Mutating a minibinder against L-threonylcarbamoyladenylate synthase

The target, from Phaeodactylibacter, had this sequence: MTVLRDGGLLLYPTDTVWSVGCDATDPEALRRLRAMKSIDQHECLELLVDSPKMLKQYIAHFHPRIETLLSFHLRPLTVRYERGRNLPQEALDQEGSIAIRIVQDEYCQSLIRKLGRPIVALPADLKPGSFPANFGAISSDIIEQVDYIVHHRRNDKSIAQPSVMVQLGHKDELEFLRE

The 75-residue binder began as: MELTEEQAELIERIARKLQRRGSSYSAAYVIWVILDMIEDGDEFDLDEEDLELDDDELIAKIQRQEERYKRRRRQ

The site on the target comprised a helix bearing Arg65, Thr68, Leu69 and Phe72, the following loop from His73 to Arg75, and a neighboring stretch of strands and loops from Val164 to Glu179. The binder met it mainly with its first two helices. Below, mutated residues are always the binder's and the partners they touch are the target's. Each mutant was built on and compared with the baseline, the best design up to that point. All structures and binding effects, however plausible, were computed rather than measured.

The first mutant changed tyrosine 25 to arginine and tryptophan 32 to phenylalanine, both in helix 2. Tyr25 had touched Phe176 and Glu179, while Trp32 lay among Arg65, Ile66, Leu69, Leu168 and Leu174 and hydrogen-bonded to the Asp172 backbone. Put simply, the predicted grip stayed about the same. Phe32 lost Leu69 and the hydrogen bond, having no ring nitrogen to donate one, but a new salt bridge from Arg25 to Glu179 may have compensated.

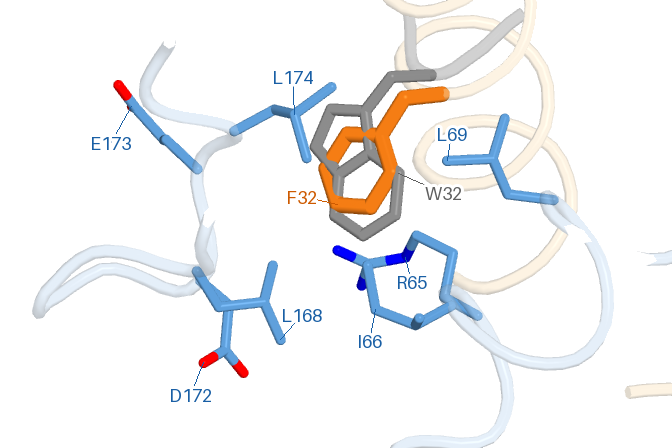
Tryptophan 32 to phenylalanine near Arg65, Leu69 and Leu174, with the old side chain gray, the new one orange and target residues blue. Here and below, any dashes link polar atoms that lie close in one sampled model; the text follows the consensus of the predictions, so the two can differ.

Next came methionine 1 to glutamate, arginine 20 to methionine, glycine 22 to serine and lysine 70 to arginine. Met1 had rested on Arg65 and Thr68, loop residues 20 and 22 lay by Arg75, and Lys70 in helix 4 paired with Glu173. According to the prediction, this mutant bound worse than the baseline. Neither Glu1 nor Arg70 held a steady contact, so the cost may have come from losing both outlying attachments.

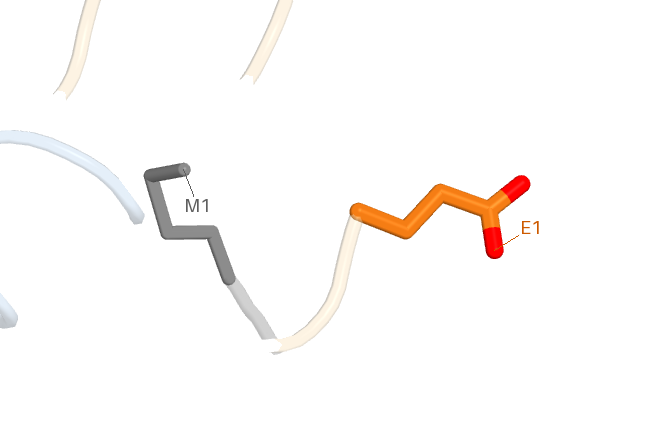
Methionine 1 to glutamate, with the old binder overlaid on the new pose and no target residue near enough to draw.

Another mutant combined glutamate 12 to leucine, glycine 22 to serine, alanine 27 to lysine and glutamate 39 to tryptophan. Glu12 in helix 1 had hydrogen-bonded to His73, Gly22 had bonded to Arg75, Ala27 grazed Leu74, and Glu39 formed a salt bridge with Arg65. Modelled binding appeared far weaker. Lys27 reached His73 and Leu74, and Trp39 spread over His63, Pro64 and Arg65, but the old polar bonds vanished, as did Trp32's bond to Asp172. The added bulk apparently could not replace them.

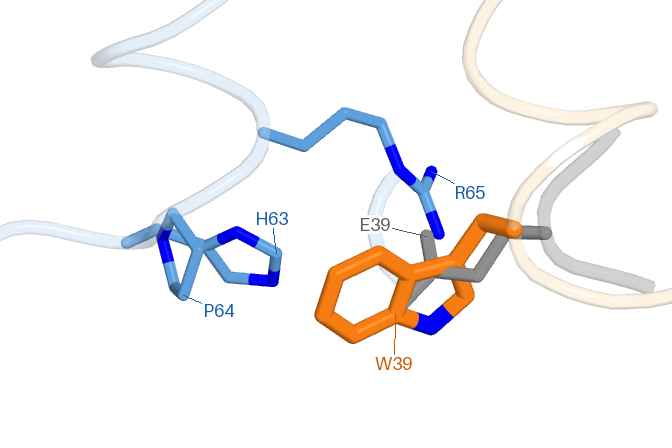
Glutamate 39 to tryptophan beside the target's His63, Pro64 and Arg65.

Methionine 1 to arginine, isoleucine 11 to phenylalanine, glutamate 12 to asparagine and glutamate 39 to valine were then tried together. Met1 and Glu39 had both touched Arg65, and Ile11 and Glu12 lay against Phe72. In short, the binder was predicted to stick far less tightly. No reliable bound arrangement emerged, so contacts could not explain the loss.

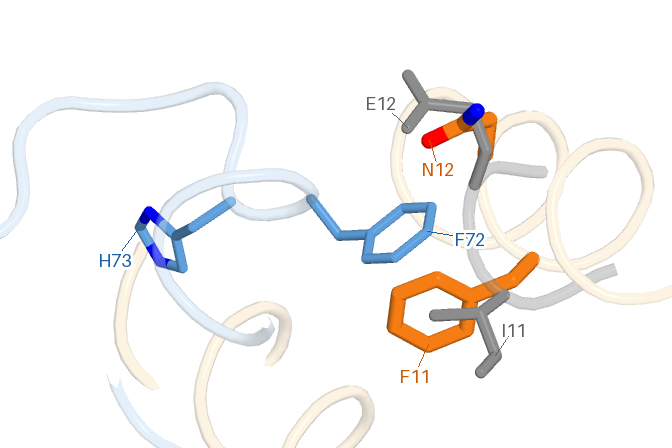
Glutamate 12 to asparagine and isoleucine 11 to phenylalanine, with the target's Phe72 and His73.

The following mutant carried glutamate 12 to glycine, leucine 35 to isoleucine, aspartate 36 to leucine and methionine 37 to lysine. Glu12 had bonded to His73; in helix 2, Leu35 covered Arg65, Thr68 and Leu69, Asp36 paired with Arg65, and Met37 had no steady partner. The prediction put it about level with the baseline. Ile35 kept its partners, while the His73 bonds, the Asp36 salt bridge and Met1's bond to Thr68 disappeared. Those bonds seemed dispensable here, perhaps offset by new packing of the binder's Gln19 and Ile31 on His73.

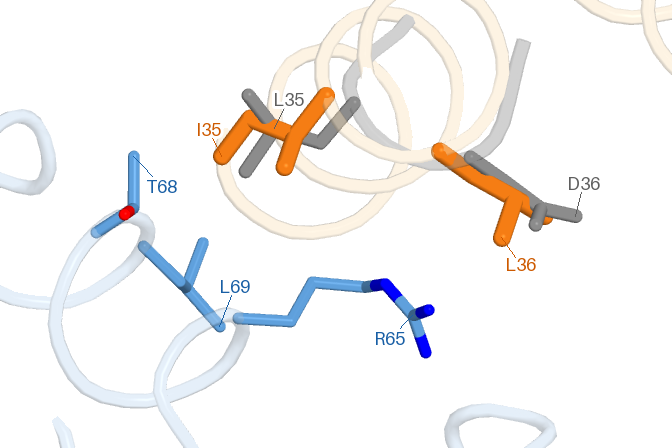
Leucine 35 to isoleucine and aspartate 36 to leucine, by the target's Arg65, Thr68 and Leu69.

Leucine 35 to isoleucine was also paired with serine 23 to threonine, at a loop position that had brushed Arg75, Val164 and Glu179. This mutant seemed, in the model, to bind less strongly. Thr23 made no steady contact, Ile35 now missed Leu69, and Met1 and Trp32 lost hydrogen bonds to the target. The fit of isoleucine evidently depended on the accompanying mutations.

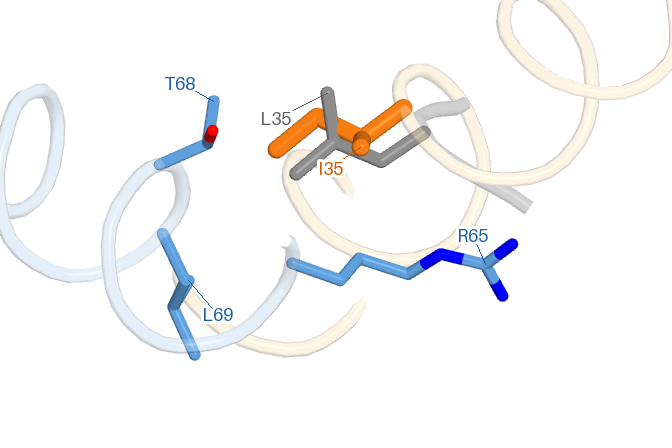
Leucine 35 to isoleucine, facing the target's Arg65, Thr68 and Leu69.

Then came methionine 1 to tryptophan, isoleucine 11 to tryptophan, glutamate 12 to aspartate and glycine 22 to serine, replacing residues that had touched Thr68, Phe72, His73 and Arg75, respectively. Simply stated, the predicted hold became much looser. Trp11 and Asp12 preserved the old contacts, but Trp1 and Ser22 made no steady ones, and the binder's Tyr25 left Phe176. A large ring at position 11 may have shifted the binder, although no mutant tested it alone.

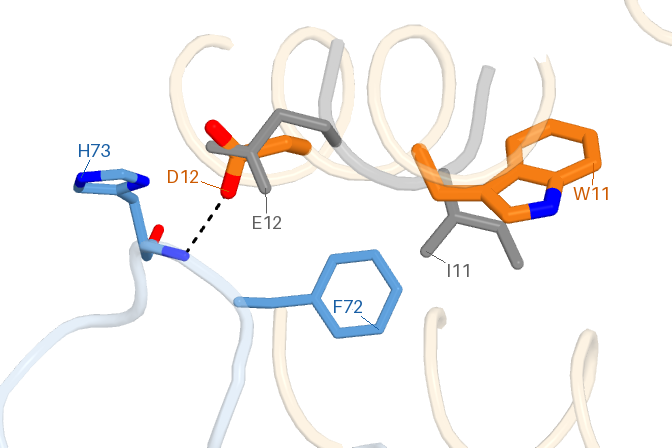
Glutamate 12 to aspartate and isoleucine 11 to tryptophan, near the target's Phe72 and His73.

The next combination was serine 23 to aspartate, tyrosine 25 to arginine, alanine 27 to leucine and aspartate 36 to asparagine. Ser23 and Ala27 had only skimmed the target, Tyr25 lay on Phe176 and Glu179, and Asp36 paired with Arg65. By the prediction, this mutant bound better, and it became the baseline with all four mutations. Leu27 packed against His73 and Arg75, Arg25 kept Phe176, and Asp23 had no steady partner. Asn36 bonded to both Arg65 and the Asp172 backbone, as an amide can by accepting and donating hydrogen bonds. The new contacts at 27 and 36 plausibly helped, though neither was isolated.

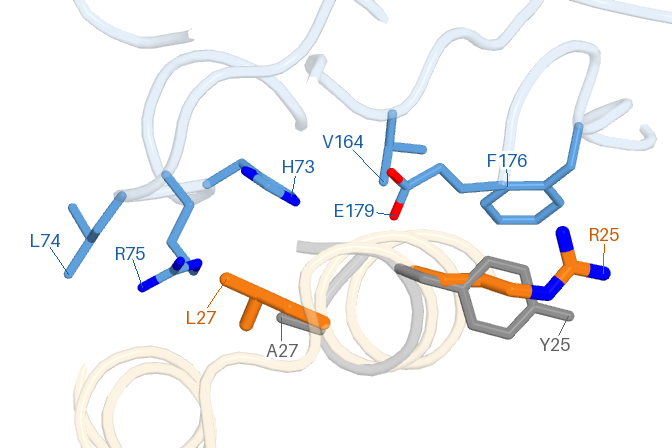
Tyrosine 25 to arginine and alanine 27 to leucine, with the target's His73, Arg75, Phe176 and Glu179.

This baseline received methionine 1 to glutamine, leucine 3 to asparagine, leucine 27 to aspartate and tyrosine 29 to lysine. Met1 had covered Pro64, Arg65 and Thr68, Leu3 touched Phe72, Leu27 met His73 and Arg75, and Tyr29 grazed Phe176. Computed binding looked far weaker. Lys29 packed on Phe176, but Gln1 and Asn3 let go and Asp27 scarcely reached Arg75. Replacing three nonpolar side chains with polar ones probably removed too much packing.

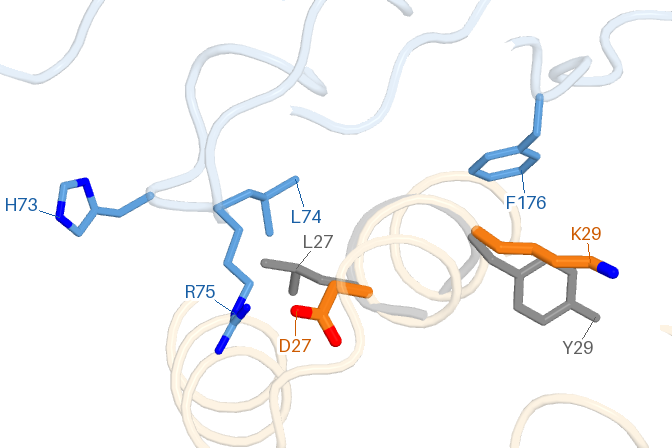
Leucine 27 to aspartate and tyrosine 29 to lysine, near the target's His73, Arg75 and Phe176.

Glycine 22 to alanine was then joined with asparagine 36 to leucine. Gly22 had been only just in contact with Arg75, while Asn36 linked Arg65 and Asp172. In plain terms, the binder was expected to stick much as before. Leu36 merely packed on Asp172, but the Ala22 backbone bonded to Arg75 and the binder's Glu39 regained its salt bridge with Arg65, possibly balancing the loss.

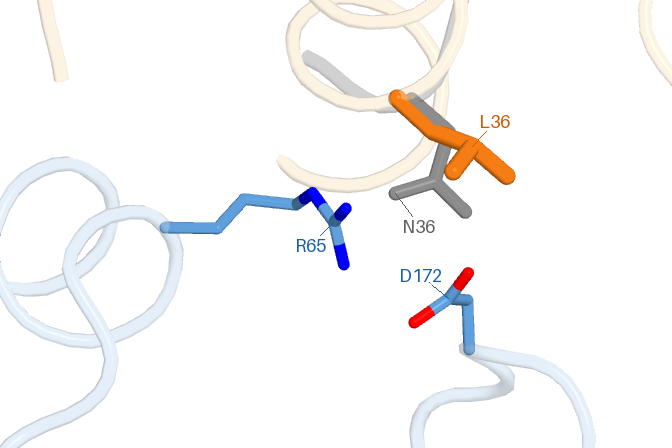
Asparagine 36 to leucine, by the target's Arg65 and Asp172.

Isoleucine 31 to asparagine came with glutamate 39 to glutamine. Ile31 had sat in helix 2 against Leu69, Phe72 and His73, and Glu39 against Arg65. According to the prediction, this mutant bound far worse. The model could not place it dependably, leaving no contacts to interpret, though an amide facing that greasy patch was a reasonable suspect.

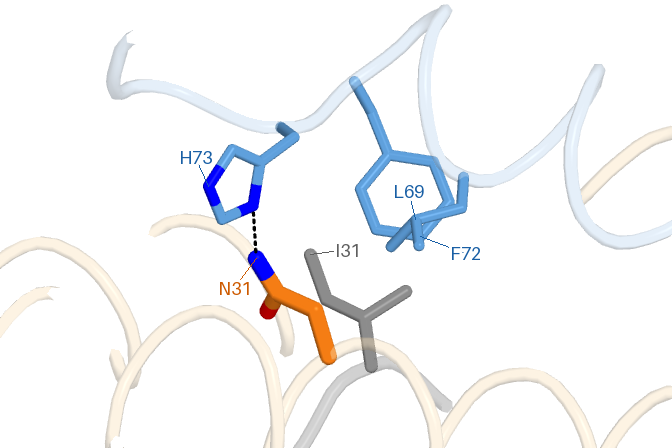
Isoleucine 31 to asparagine, with the target's Leu69, Phe72 and His73.

In helix 1, alanine 8 to serine was paired with glutamate 12 to threonine. Ala8 had brushed Phe72, and Glu12 by now only packed against it. Predicted binding seemed about as strong as the baseline's. Both new residues touched Phe72 lightly, suggesting that these positions were peripheral.

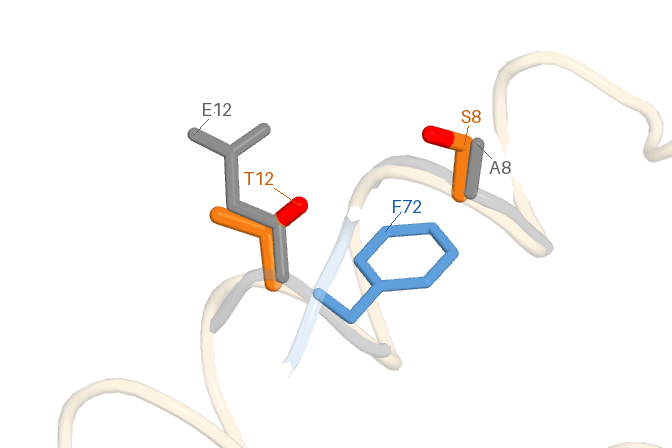
Glutamate 12 to threonine and alanine 8 to serine, beside the target's Phe72.

Glutamine 19 to methionine and leucine 35 to valine altered a helix 1 contact with Arg75 and the helix 2 contact with Arg65, Thr68 and Leu69. Put simply, the modelled binder stuck less tightly. Met19 added Leu74, but Val35 fell short of Leu69 and Met1 lost several contacts. The shorter side chain probably filled its place less well.

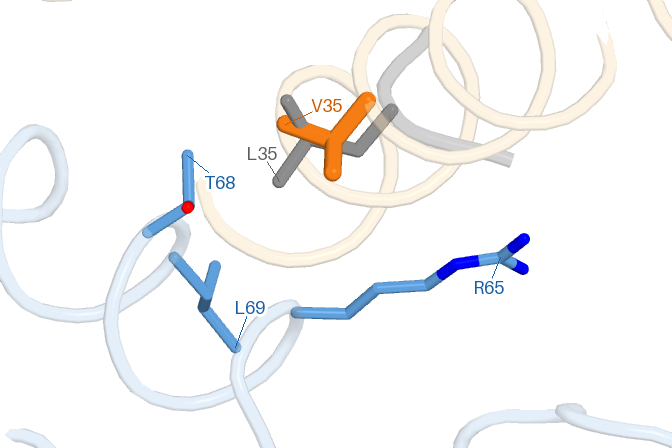
Leucine 35 to valine, opposite the target's Arg65, Thr68 and Leu69.

Leucine 27 to glutamine was combined with glutamate 39 to aspartate. Leu27 had packed on His73 and Arg75, and Glu39 on Arg65. The prediction had this mutant binding better, and both mutations entered the baseline. Gln27 hydrogen-bonded to His73 and to the backbone of Leu74 and Arg75, while Asp39 formed a salt bridge with Arg65. A long, neutral amide seemed suited to the loop's exposed backbone, though either mutation could have supplied the gain.

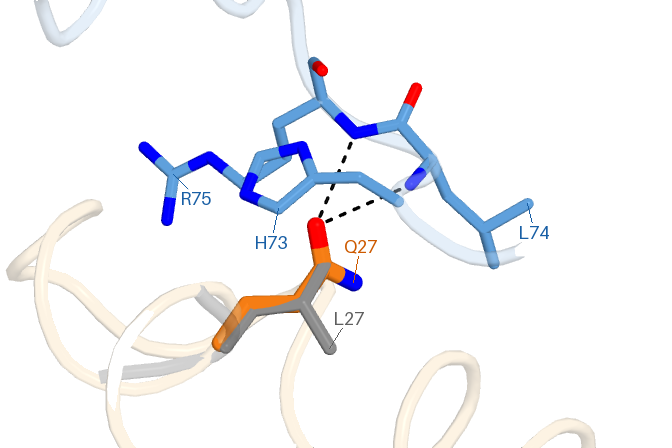
Leucine 27 to glutamine, alongside the target's His73, Leu74 and Arg75.

Leucine 3 to methionine and leucine 18 to tyrosine replaced a terminal-loop contact with Phe72 and a faint helix 1 contact with Arg75. It seemed from the model that binding was far weaker. Met3 still touched Phe72, Tyr18 had no steady partner, and the binder's Met1 and Arg21 lost bonds while Ser24 gained some. These shifts did not clearly explain so large a drop.

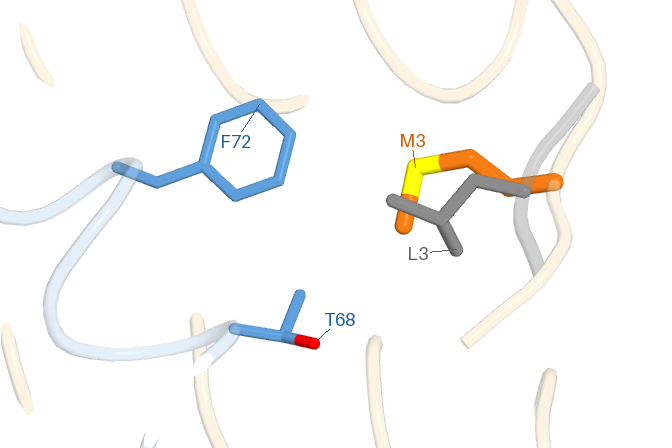
Leucine 3 to methionine, near the target's Thr68 and Phe72.

The best design, predicted to bind better than the start, therefore carried Asp23, Arg25, Gln27, Asn36 and Asp39: MELTEEQAELIERIARKLQRRGDSRSQAYVIWVILNMIDDGDEFDLDEEDLELDDDELIAKIQRQEERYKRRRRQ

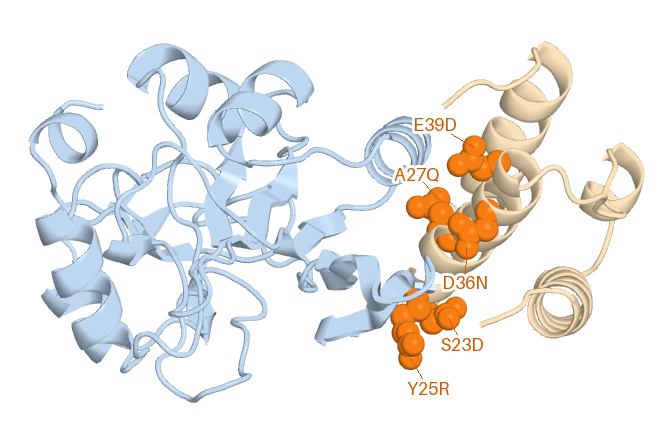
The final complex, with the target pale blue, the binder pale orange and side chains that differ from the start as orange spheres.

Overall, the predictions favored a nonpolar center with polar edges. The binder's Leu3, Ile11, Ile31 and Leu35 covered the target helix from Arg65 to Phe72, and Trp32 reached across to Leu168 and Leu174, where phenylalanine also served in one mutant. Around them, the favored design placed glutamine at 27 for the His73 to Arg75 loop, asparagine at 36 and aspartate at 39 for Arg65, Arg25 over Phe176 and Glu179, and Lys70 by Glu173. Positions 8, 12 and 36 tolerated some variation. Although mutations were never tested singly, the predictions argued against replacing Met1 or Leu3, aromatic rings at 11, a polar residue at 31, valine at 35, and removing the acid at 39.